User: The target is an MBL fold metallo-hydrolase from Nocardioides, or possibly one domain of it. The site is a stretch of its beta strands with the adjoining loops, and the starting design is a 66-residue minibinder.

Target sequence: MAGATRVDHAVVSGTFSLDGETFEVDNNIWVIGDDEECVVIDAPHSVEAILEVVAGRRVKAILLTHAHDDHCRMAPALREAVNEGGGAPIMLHPDDRPLWELTHGDAETGQYLWDLDLLDGWELGVGGTTLRTLHTPGHAPGGCCFYAADLGCVFTGDTLFNGGPGATGRSFSDLPTLEASIRA

Starting binder: MKLRVYLEDDGRPAYIDLEVEDGELRSIKGFGVALSSAAFFFDKDFTEPEIISNRNLKFKRTERLD

How do the two meet?

Reply: The binder's fourth strand pairs with a target strand: binder A38, F40 and F42 make backbone hydrogen bonds to target T156, V154 and G152. On the binder's third strand, L25 rests against target L134, Y147 and V154, while the loop between these binder strands reaches target G157 through F161. Every structure and effect described here is computed, and none has been confirmed by experiment. Each round is compared with the template, meaning the best design so far.

User: The first replacement is A39G, in the binder's fourth strand, where alanine sits against target W30 and F155. Does it make this a better binder?

Reply: Yes, it is predicted to, and A39G enters the template. Glycine only grazes target W30, V154 and F155, but binder F41, I52 and N54 gain contact with target W30, H9 and V11, respectively. Binder S37 loses its packing against target N28. Removing the methyl group probably lets the neighbouring side chains settle closer.

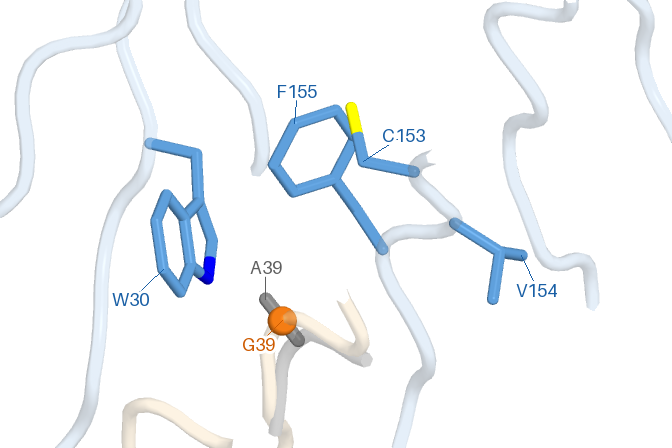
A39G beside target W30, V154 and F155, with the old side chain in gray, the new residue in orange and target residues in blue. In every panel, a dashed line is a polar contact in that particular model; some don't hold up in repeat predictions, and the text doesn't count them.

User: Binder F42, on the same strand, has that backbone bond to target G152. Is F42S an improvement or a regression?

Reply: A large predicted regression, so F42 stays. Serine keeps the backbone bond, while binder E24 loses contact with target A149. Strand pairing alone seems insufficient here, and a small polar group is probably a poor substitute for the nonpolar ring.

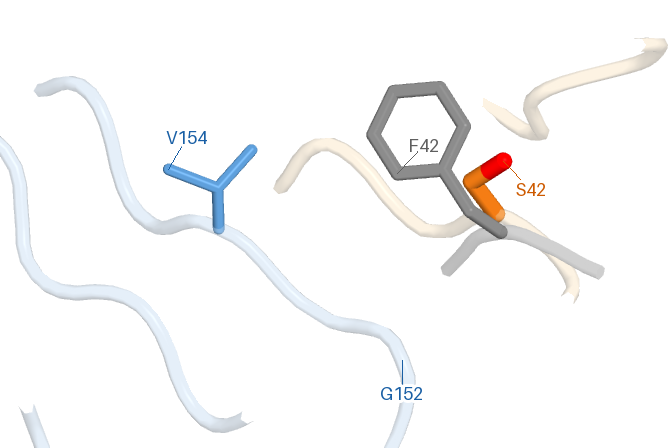
F42S with target G152 and V154.

User: Binder F31, in the third strand, lies against target N162. Does F31Y weaken or strengthen the grip?

Reply: It strengthens the modelled grip and joins the template. Tyrosine merely brushes target L160, so the contacts do not explain the gain.

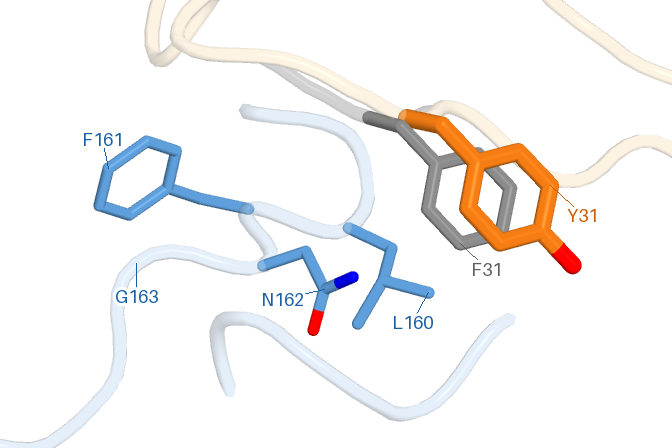
F31Y near target L160, F161 and N162.

User: This round combines L35E, F41Y and S53N. In the binder's loops, L35 touches target F161 and S53 skims target N28, while F41 on the fourth strand nestles against target V7, W30 and C153. Does the set cost any binding?

Reply: Yes, much predicted binding is lost, and the template stands. Binder Y41 keeps only target C153, E35 grazes target N28, and N53 meets target W30. Despite some new contacts elsewhere, binder I52 leaves target H9, and N54 leaves target V11 and D26. Lost nonpolar packing may matter, but no single replacement can be blamed.

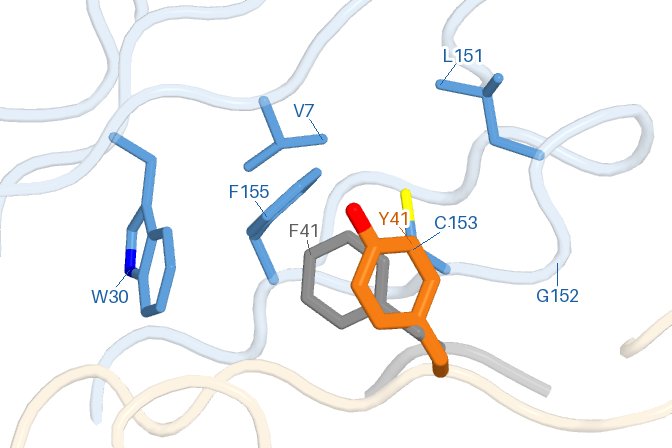
F41Y among target V7, W30, C153 and F155.

User: Binder R12, in the second strand, has no stable contact with the target. Does R12E make a better binder?

Reply: No, predicted binding is no different, and R12 is kept. Glutamate finds no lasting partner either, which probably explains why reversing the charge matters so little.

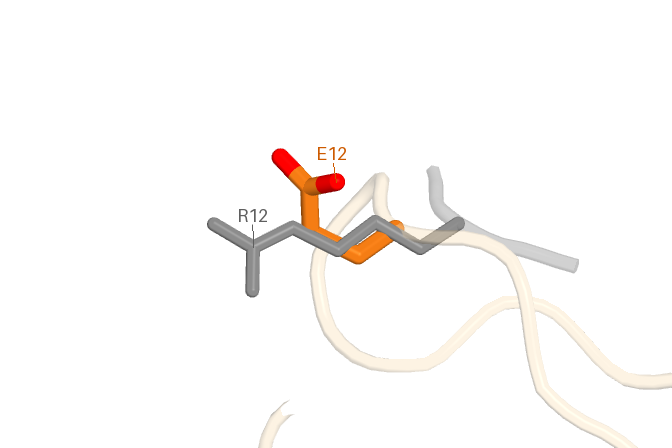
R12E, with no target residue near enough to draw.

User: Binder A34, in the loop before the fourth strand, lightly touches target T159. Is A34I an improvement or a regression over the template?

Reply: A regression in predicted binding, so the template is unchanged. Isoleucine packs against target L160, a seemingly suitable nonpolar pairing that leaves the decline unexplained.

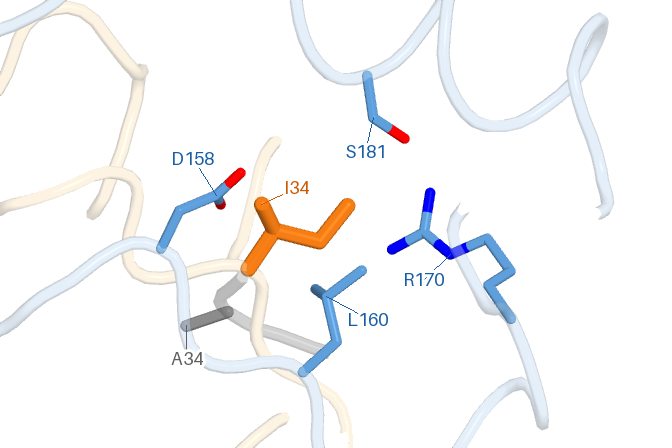
A34I with target D158, L160, R170 and S181.

User: Now take I28A, L35I and F41Q together. Binder I28, in the third strand, rests on target C145, L35 on target F161, and F41 on target V7, W30 and C153. Do they weaken or strengthen the grip?

Reply: They weaken the computed grip greatly, and none is kept. Binder A28 only skims target T136 and C145, and I35 skims target D158. Binder Q41 retains target C153 and hydrogen-bonds to the backbone of target L151, but gives up V7 and W30. Other losses include the bond from binder L25 to target Y147. Reduced hydrophobic contact is a plausible cause, though the replacements cannot be separated.

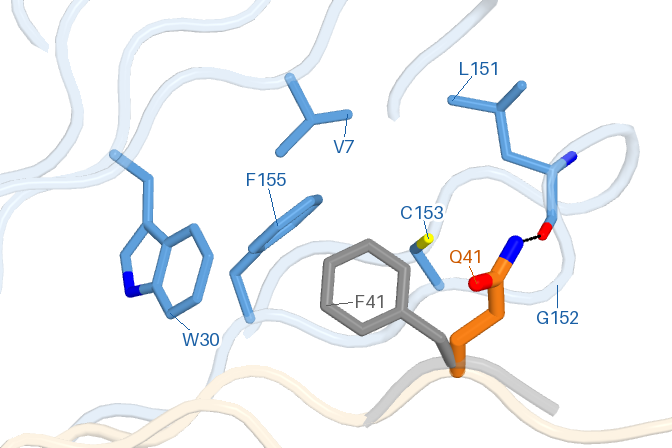
F41Q with target V7, W30, L151 and C153.

User: Another round brings V33D, A34I and F40I. In the binder's loop, V33 has no steady partner and A34 grazes target T159. Binder F40 pairs with the backbone of target V154 and packs against V154 and T156. Is there a cost in binding?

Reply: No, the design gains predicted binding, and all three enter the template. Binder D33 brushes target F161 and N162, and I34 brushes target T177. Binder I40 keeps its hold on target V154 but not T156, while F42 now packs against target G152 and V154. That closer fit may contribute, though no one replacement can take the credit. A34I was unfavorable alone, so its companions apparently change or outweigh its effect.

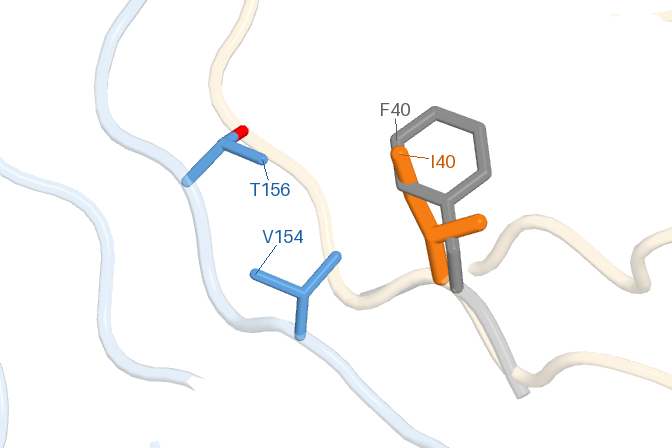
F40I beside target V154 and T156.

User: Consider F41R, I52M and N54T. Binder F41 contacts target V7, W30 and C153, and I52, in the fifth strand, contacts target H9 and W30. Binder N54, in a loop, touches target V11 and hydrogen-bonds to target D26 and N28. Do these make a better binder?

Reply: No, a worse one by prediction, so the template stays. The binder shifts position. Its M52 preserves the isoleucine's contacts, but T54 holds only target V11, and R41 trades target V7 and W30 for a bond to the backbone of target L151. The missing ring, the lost asparagine bonds or both could be responsible.

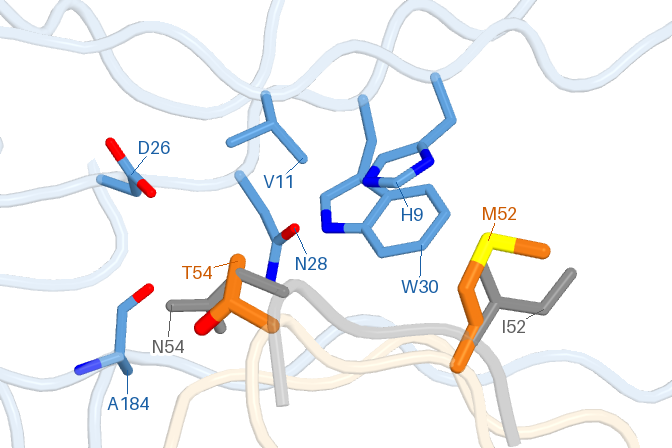
N54T and I52M with target H9, V11, D26, N28 and W30.

User: Binder D33 sits at the fringe of target F161 and N162. Is D33I an improvement or a regression?

Reply: A computed regression, and D33 remains. Isoleucine reaches target L160, while binder I28 loses target C145 and binder S37 rearranges its hydrogen bonds. A hydrophobic side chain here may draw the loop into a less favorable arrangement.

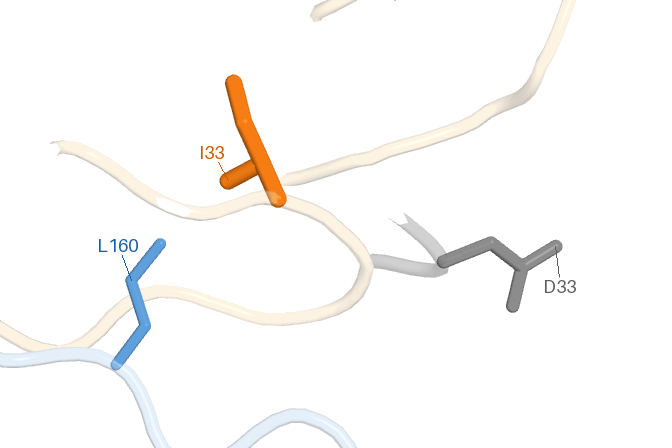
D33I near target L160, with the old binder laid onto the new pose.

User: Binder F42 now packs against target G152 and V154, besides its backbone bond to G152. Does F42Y weaken or strengthen the grip?

Reply: It sharply weakens the predicted grip and is dropped. The backbone bond survives but the packing goes, and a new salt bridge from binder E24 to target R132 does not compensate. Together with the serine result, this suggests that the spot suits a wholly nonpolar side chain, perhaps because a hydroxyl is costly to bury.

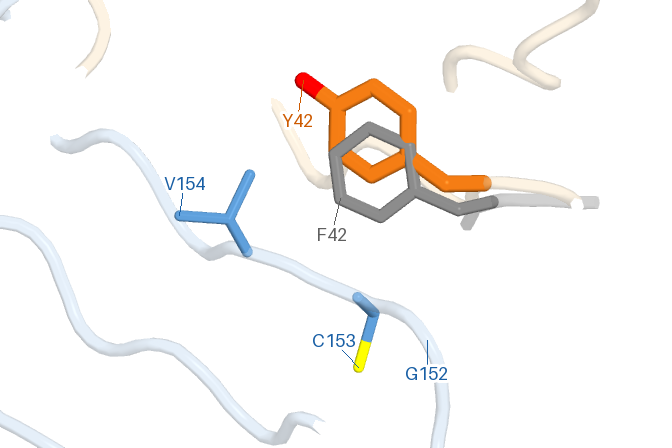
F42Y beside target G152, C153 and V154.

User: Binder I40 meets target V154 through both backbone bonding and packing. Does I40Y cost anything?

Reply: No cost, as predicted binding holds, though the template keeps I40. Tyrosine retains those contacts and adds target T156, while binder F42 loses its packing against target G152 and V154. The gains here and elsewhere may simply balance that loss.

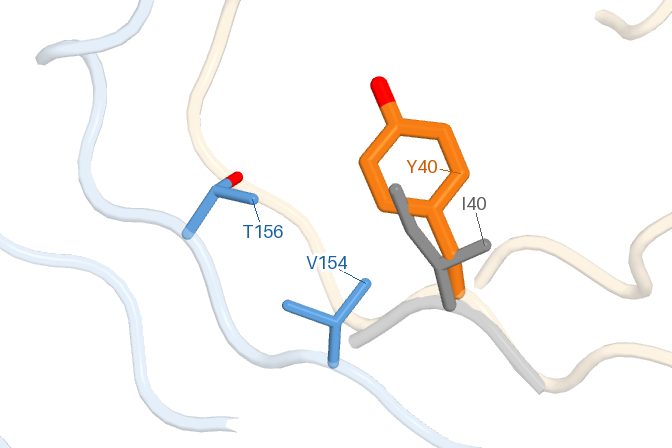
I40Y with target V154 and T156.

User: Binder L35 currently lies against target H139 and D158. Does L35I make a better binder?

Reply: No, it is expected to bind about equally, and L35 stays. Isoleucine makes only glancing contact with target D158, suggesting that the leucine's exact fit in this loop contributes little.

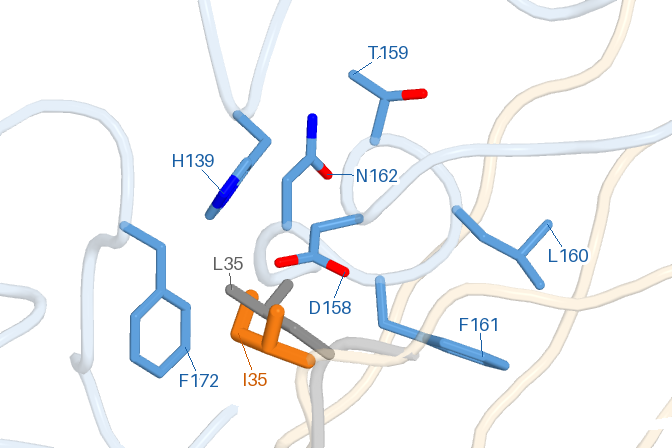
L35I near target H139, D158, T159 and F161.

User: This round is F41D alone, replacing the binder ring that touches target V7, W30 and C153. Is it an improvement or a regression?

Reply: A large regression in the prediction, so F41 is retained. Aspartate contacts only target C153, and the binder moves on the target. A short, charged side chain probably cannot cover this hydrophobic patch and pays a penalty for shedding water beside it.

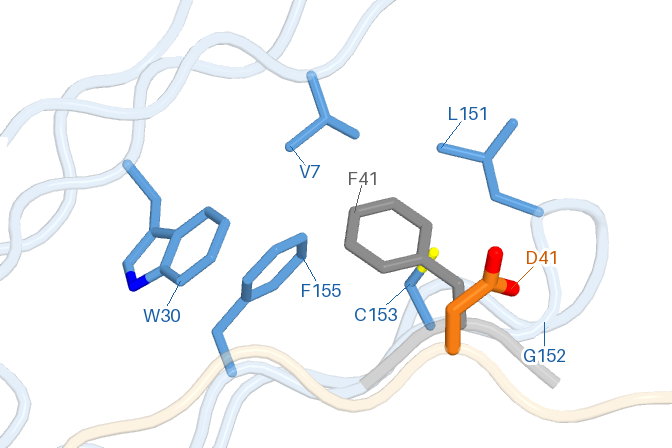
F41D among target V7, W30, C153 and F155.

User: What about I34V, I40V and F41Y? Binder I34 grazes target T177, I40 holds target V154, and F41 spans target V7, W30 and C153. Is the grip weaker or stronger?

Reply: Weaker, as modelled, and none is carried forward. Binder V34 packs against target T159 and V40 keeps target V154, but Y41 again loses target V7 and W30. The pose changes, with binder L35 gaining contacts and S37 losing some. Tyrosine is a reasonable suspect, although this round does not isolate it.

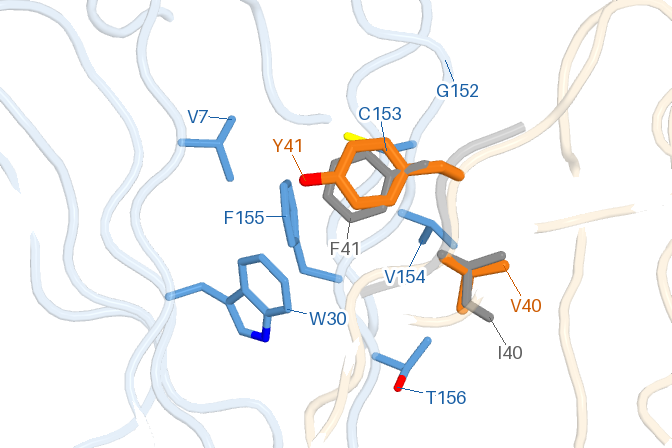
F41Y and I40V with target V7, W30, C153 and V154.

User: Does F41N alone cost any binding, at that same binder position against target V7, W30 and C153?

Reply: Yes, predicted binding is lost, and the template keeps F41. Asparagine just brushes target G152 and C153. The loss is smaller than with aspartate, which suggests that uncovering the patch hurts and a negative charge hurts further.

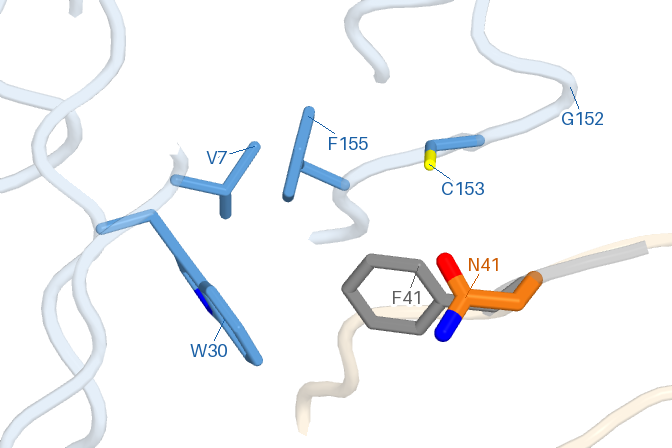
F41N with target V7, W30, G152 and C153.

User: Binder R12 still lacks a consistent target contact. Does R12I make a better binder?

Reply: No, the prediction is about the same, so R12 stays. Isoleucine forms no steady contact either. As with glutamate, the position appears to lie outside the working interface.

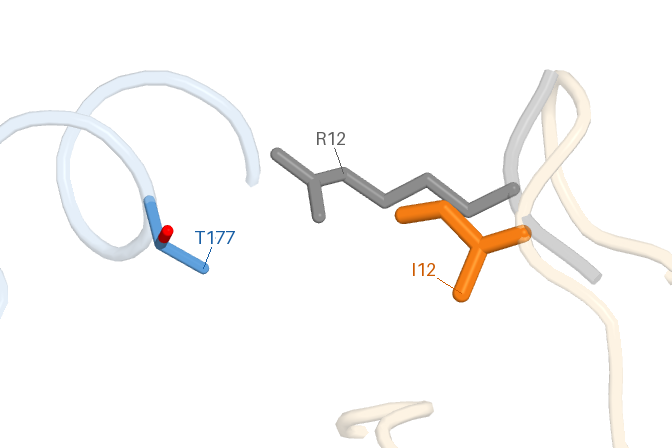
R12I with target T177.

User: Binder S36, in the loop, lightly touches target T156, G157, D158 and T159. Is S36H an improvement or a regression?

Reply: A predicted regression, and S36 is kept. Histidine skims only target G157 and D158. Its bulkier ring may fit poorly where the loop runs close to the target.

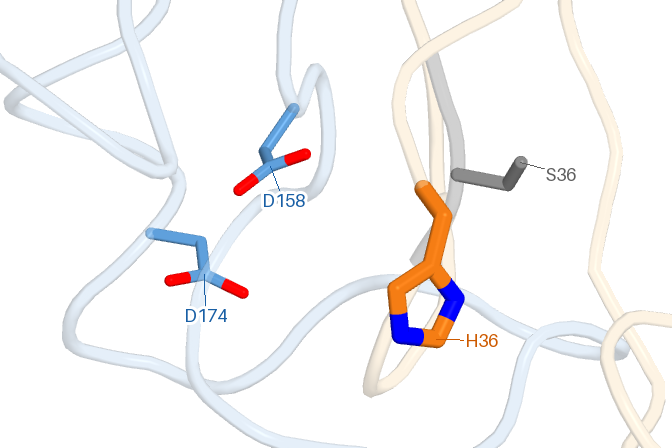
S36H near target D158 and D174.

User: Which design comes out best overall?

Reply: The template carrying F31Y, V33D, A34I, A39G and F40I. It is predicted to bind far better than the starting design, with a confidently modelled interface.

Final binder: MKLRVYLEDDGRPAYIDLEVEDGELRSIKGYGDILSSAGIFFDKDFTEPEIISNRNLKFKRTERLD

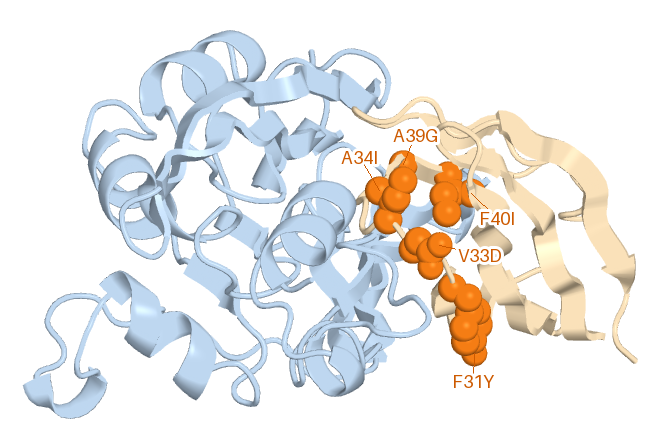
The whole final complex, with the target in pale blue, the binder in pale orange and side chains that differ from the start as orange spheres.

User: What does this target want from a binder?

Reply: The predictions favor a strand that pairs with target G152, V154 and T156 and presents phenylalanine at binder positions 41 and 42. The first ring covers target V7, W30 and C153, and the second lies against target G152 and V154. Glycine is preferred to alanine at binder position 39, probably to make room, while position 40 accepts isoleucine or tyrosine.

Around that strand, the best model places nonpolar binder L25 on target L134, Y147 and V154, I28 on target C145, and I52 on target H9 and W30, with binder N54 hydrogen-bonding to target D26 and N28. No round tests those positions individually. Elsewhere on the binder, the predictions favor tyrosine over phenylalanine at 31, aspartate over isoleucine at 33 and serine over histidine at 36. They are indifferent to the replacements at 12, and to leucine versus isoleucine at 35.

The changes they most clearly advise against are short polar or acidic side chains at binder position 41 and hydroxyl-bearing ones at 42, even when the backbone pairing survives.